# Designing a nanobody against an aspartate/glutamate/uridylate kinase

The target is an aspartate/glutamate/uridylate kinase from Chromatiaceae.

Target sequence: MWVVKLGGSLYESHYLPRWLQRLATYEGQIVIVPGGGPFADQVRHAQNRWRIADACAHAMALLAMEQFGRLLQGLEPRLCLAASRKDIKQALSQQRVPIWLPAAELLDQPAIPESWEVTSDSLAVWLSGQLKARRLVLIKQARLSEPVISARALAAQGIVDAAFPHFLHSLTVPCYCITADDYLQITRTGMANMGTRICPDK

Starting nanobody, numbered sequentially along the chain: QVQLVESGGGLVQPGGSLRLSCVDSRSISAMYSHNWYRQAPGKERELVAALLGSGSTLYADSVKGRFTISRDNAKNTVYLQMRDLKPEDTAVYYCNLQDIFDPENSPWGQGTQVTVSS

Every structure here, and the effect of every mutation, is inferred from computational prediction rather than measured.

## The CDR2 and CDR3 loops

We begin with S56N/D102N, which is expected to enhance affinity. In the binder's CDR2, position 56 gives up its hydrogen bond to target Glu117, while nearby Gly53 and Ser54 gain backbone hydrogen bonds to that residue. In CDR3, Asp102 only grazes target Ser9, whereas Asn102 hydrogen-bonds to the backbone of target Gly37. An amide can donate a hydrogen bond that a carboxylate cannot, but we can't credit either mutation alone. Both carry forward.

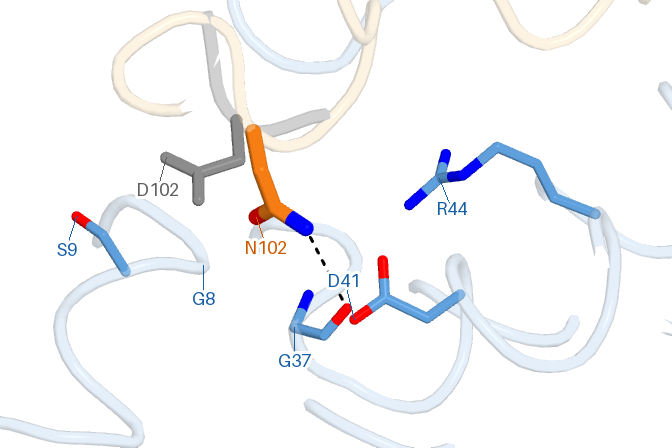
D102N near target Ser9, Gly37 and Asp41, with the old side chain gray, the new one orange and target residues blue. Only one of the repeated predictions is pictured each time, with dashes for its possible hydrogen bonds; a bond that most other predictions lack is treated as absent in the text.

Next, L58W/D99Y scores far below the best design so far. Binder Leu58 rests against target Ala163 and His166, and Asp99 forms a salt bridge with target Arg44, despite lying near the like-charged Asp41. The variant has no reliable modelled pose. Added bulk or the missing charge could be responsible, and we keep neither mutation.

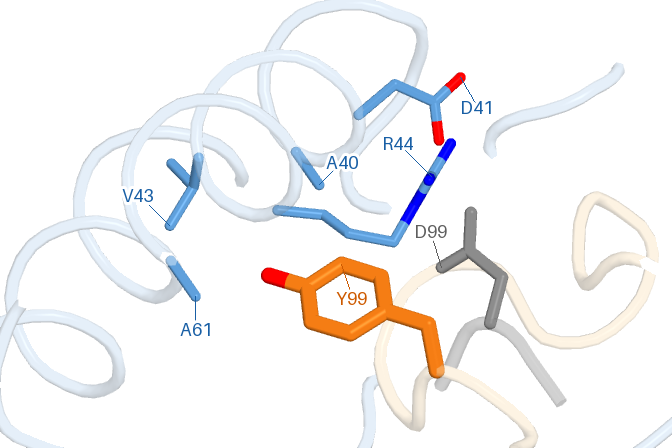
D99Y with target Asp41, Val43 and Arg44.

Q98L, in CDR3, is computed to be strongly unfavorable. The binder's Gln98 hydrogen-bonds to the backbone of target Val160 and Ala162 and lies against Asp161. Leucine's side chain cannot make such bonds, which may explain why the binder is no longer placed with confidence.

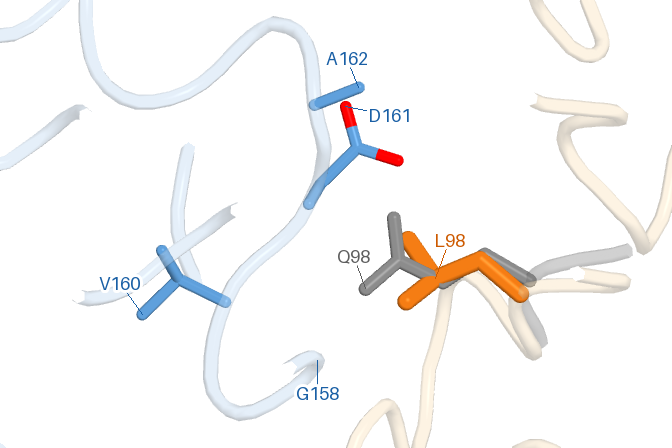
Q98L beside target Val160, Asp161 and Ala162.

## CDR2 around target Glu117

G53D scores above the best design so far. Glycine offers only a backbone hydrogen bond to target Glu117. Aspartate keeps it and also reaches target His58, touching it and forming a hydrogen bond. That gain seems to outweigh both the like charge of Glu117 and the loss of a salt bridge from binder Arg71 to target Asp54. We keep Asp53.

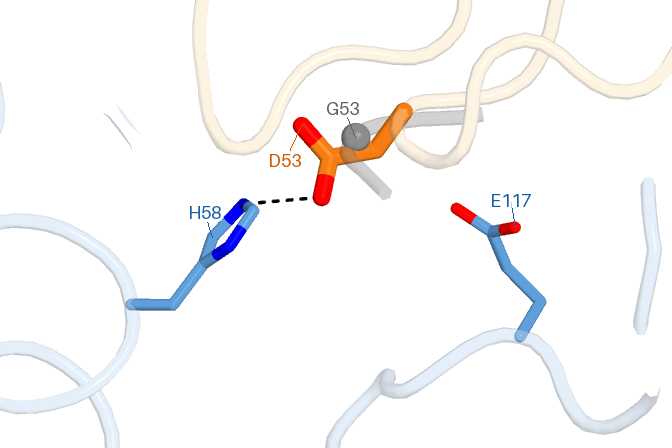
G53D with target His58 and Glu117.

One position earlier, L52M is expected to reduce affinity. Methionine touches target Glu117 and Ala163 just as leucine does, but binder Asp53 and Ser54 lose their backbone hydrogen bonds to Glu117. New bonds from binder Tyr32 and Asn56 apparently don't compensate. Perhaps branched leucine holds the loop in better register.

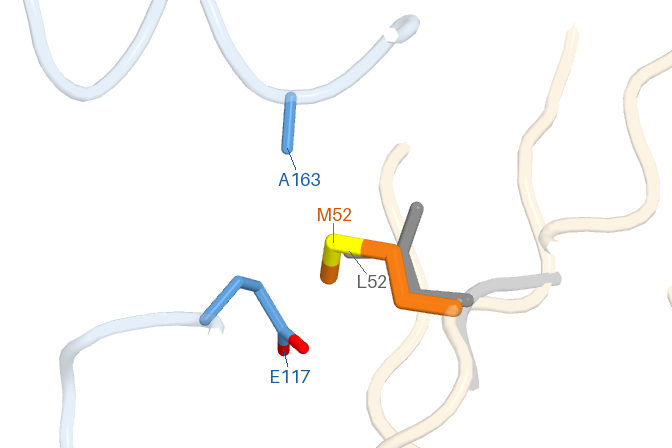
L52M with target Glu117 and Ala163.

## CDR3 and CDR1

With P103I, the design scores far below the best so far. Binder Pro103 sits against target Ile159 and Val160, while isoleucine shifts toward Val160 and Asp161. Its CDR3 neighbors suffer too: Phe101 and Asn102 lose hydrogen bonds to target Ser120 and Gly37, and Glu104 leaves target Ile159. Proline's ring restricts the backbone, so it probably sets the shape of this stretch.

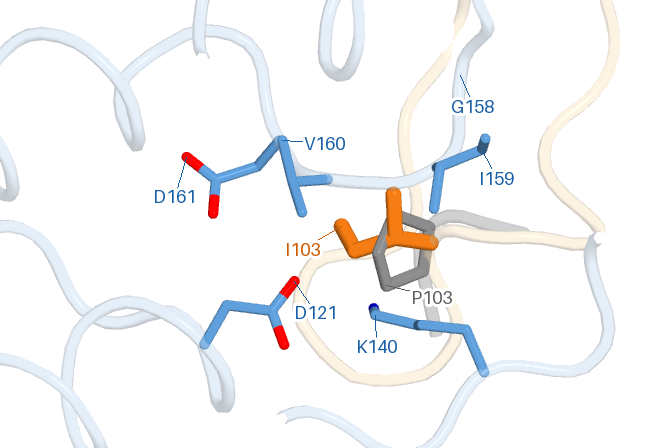
P103I near target Ile159, Val160 and Asp161.

In CDR1, M31L is computed to be favorable. Methionine contacts Val43, Arg44 and Ala61 on the target's helices. Leucine retains these and adds Ala57 and His58, while binder Tyr32 gains a hydrogen bond to Arg44. A compact, branched side chain seems to fit this partly hydrophobic patch more snugly. Leu31 joins the mutations we carry forward.

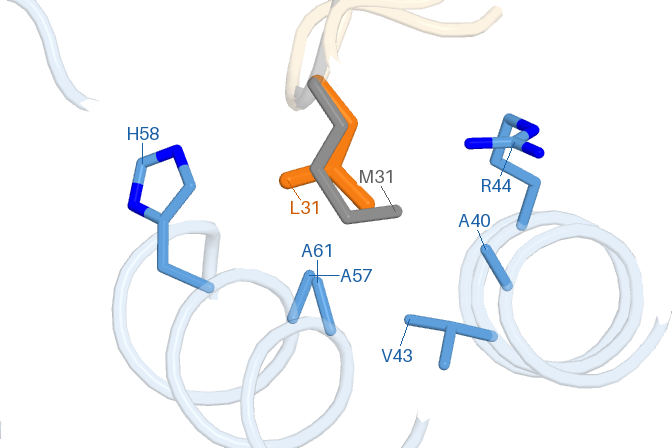
M31L among target Val43, Arg44, Ala57, His58 and Ala61.

N35D is expected to reduce affinity sharply. Binder Asn35 only brushes target Ala162, yet the aspartate variant yields no trustworthy pose. So faint a contact doesn't explain the result, though a charge in a sheltered spot might be costly.

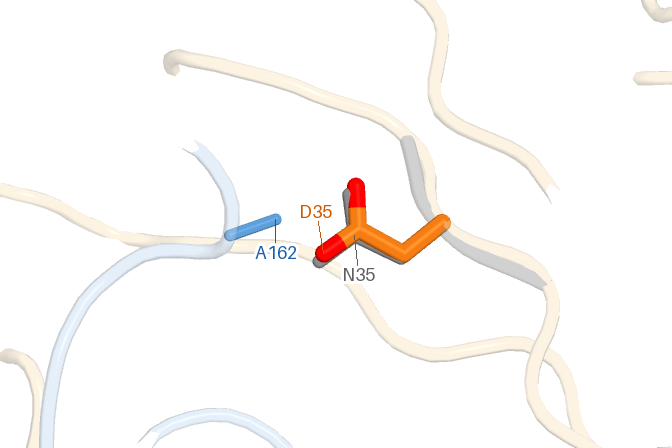
N35D, laid onto the earlier design's pose, near target Ala162.

## Contacts with target His166, Thr119 and Val160

L58I scores below the best design so far. Binder Leu58 now leans on target His166, and isoleucine touches both His166 and Ala163. Over in CDR1, Ala30 gains a backbone hydrogen bond to target Gln47, while Ile28 loses touch with target Asn48. These changes give no clear explanation, but branching next to the backbone may suit position 58 poorly.

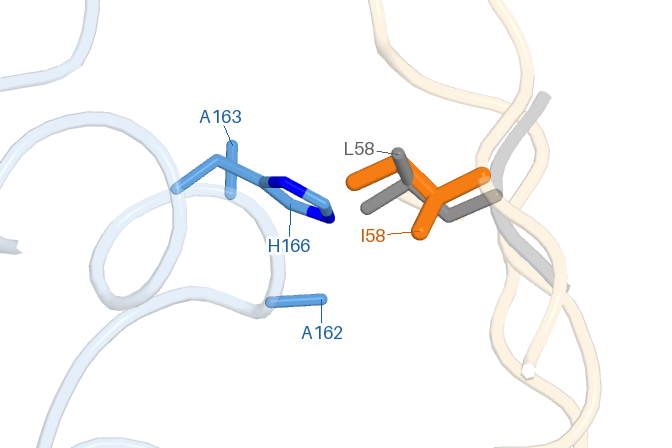
L58I with target Ala162, Ala163 and His166.

The opposite swap in CDR3, I100L, is computed to be unfavorable. Either side chain lies against target Thr119, and the backbone hydrogen bond to target Ser120 persists. Binder Phe101 gains contact with Thr119, and Ile28 again leaves target Asn48. The local contacts don't account for the preference, and isoleucine stays.

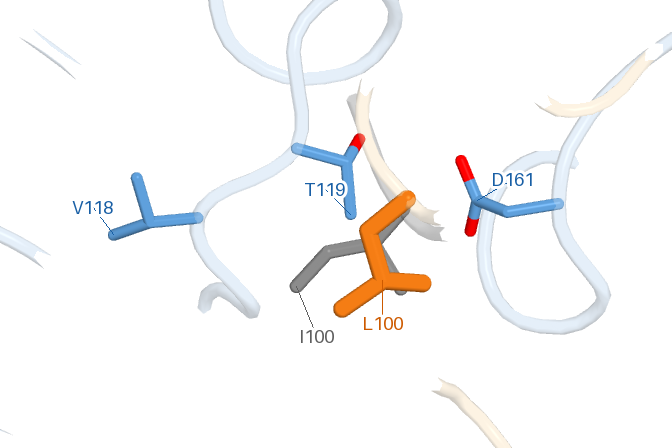
I100L beside target Val118, Thr119 and Asp161.

For P103N, we expect a large reduction in affinity. Asparagine removes both the proline ring and its nonpolar contact with target Ile159 and Val160, and the binder's placement becomes uncertain. Since hydrophobic isoleucine also fares badly here, proline's geometry is the likelier requirement.

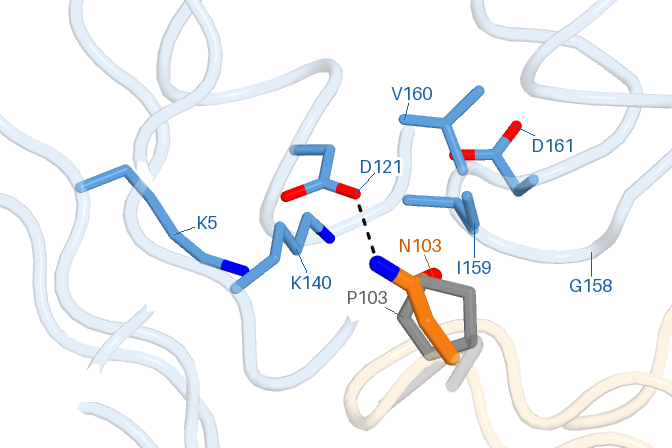
P103N near target Lys140, Ile159 and Val160.

## CDR1 and CDR2 along the target's helices

D53G, which restores the original glycine, scores below the best design so far. Position 53 loses its hold on target His58 and Glu117, and binder Leu31 slips away from target Ala61. This supports the aspartate's value with Leu31 present as well.

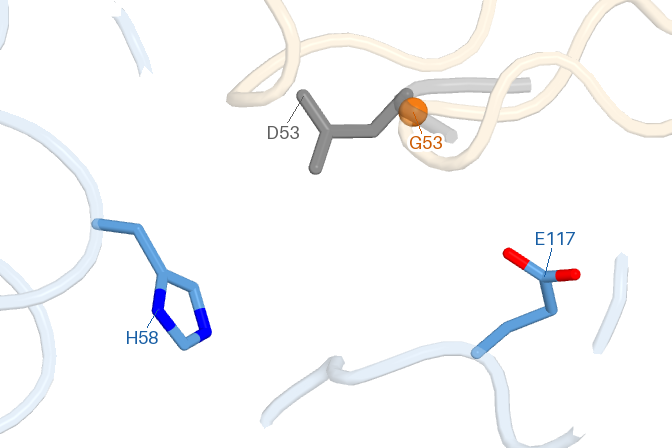
D53G with target His58 and Glu117.

The pair A30S/I100L is computed to be very unfavorable. Binder Ser30 keeps alanine's contact with target Asp54 and adds a hydrogen bond to target Gln47, while Leu100 retains the contacts with Thr119 and Ser120. The drop exceeds that of I100L alone, suggesting that serine adds a penalty in this combination, although the contacts don't show why.

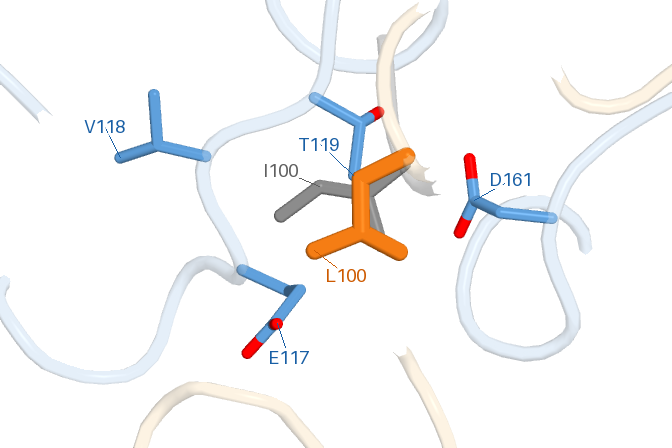
I100L, from the A30S/I100L design, near target Glu117, Val118 and Thr119.

Y32S/I100L is expected to reduce affinity. Binder Tyr32 lies along target Arg44 and hydrogen-bonds to it, whereas the short serine hardly reaches it. Leu100 keeps its contacts, but binder Phe101 loses its backbone hydrogen bond to target Ser120. Because I100L is unfavorable by itself, the cost of losing tyrosine remains unclear.

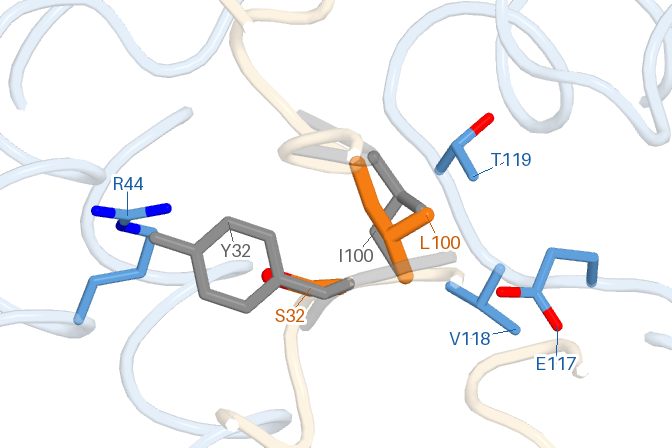
Y32S/I100L with target Arg44, Val118 and Thr119.

L58V scores far below the best design so far. Valine loses leucine's contact with target His166 and only skims target Ala162. Like isoleucine, it branches next to the backbone, but it is also shorter, which may explain the larger drop.

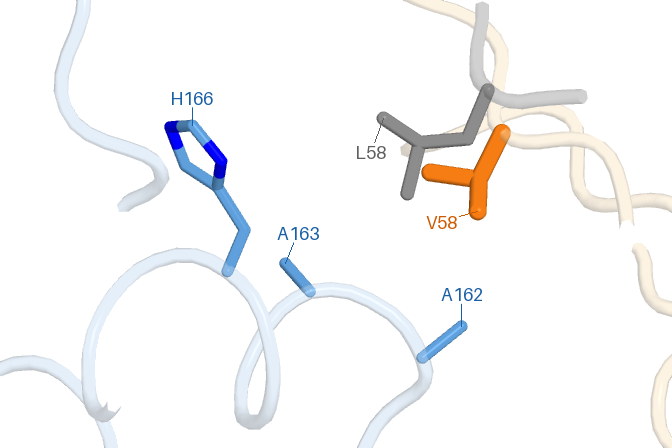
L58V with target Ala162, Ala163 and His166.

L31F is computed to be unfavorable. Phenylalanine meets the same target residues as leucine, Val43, Arg44, Ala57, His58 and Ala61, while binder Ile28 parts from target Asn48. The ring may be too bulky for this patch, nudging CDR1 out of place.

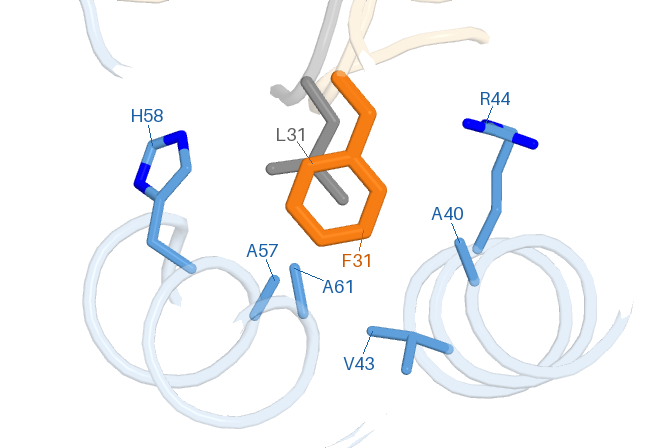
L31F among target Val43, Arg44, Ala57, His58 and Ala61.

## What this target wants from a binder

The best design overall carries M31L/G53D/S56N/D102N. It scores far above the starting nanobody, with a moderately confident predicted interface.

Final sequence: QVQLVESGGGLVQPGGSLRLSCVDSRSISALYSHNWYRQAPGKERELVAALLDSGNTLYADSVKGRFTISRDNAKNTVYLQMRDLKPEDTAVYYCNLQDIFNPENSPWGQGTQVTVSS

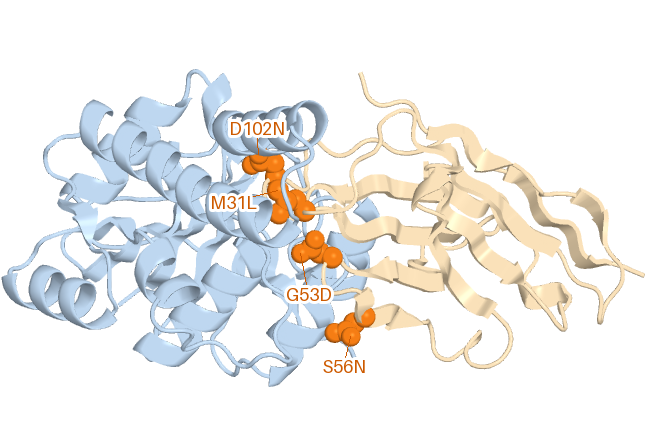
The final complex, with the target pale blue, the binder pale orange and side chains that differ from the start as orange spheres.

In CDR3, the predictions favor Gln98 for hydrogen bonding to the target's backbone at Val160 and Ala162, Ile100 against target Thr119, and rigid Pro103 against target Ile159 and Val160. Binder Asp99 pairs with target Arg44, Phe101 covers target Ala61 and Met65, and Glu104 hydrogen-bonds to target Ser9, Gln141 and Ala142, though none of these is tested alone. Asn56 and Asn102 are supported only as a pair.

In CDR1 and CDR2, they favor a medium-sized, branched hydrophobe, Leu31, against the target's helices, a hydrogen-bond acceptor, Asp53, facing target His58, and leucines at 52 and 58 beside target Glu117 and His166 respectively.

The predictions argue against a charge at binder position 35, an aromatic ring at 31, leucine at 98, a shorter side chain at 58 and replacing Pro103. Even conservative swaps at 52, 58 and 100 score lower, so side-chain shape appears to matter here, and an extra contact alone does not promise better predicted affinity.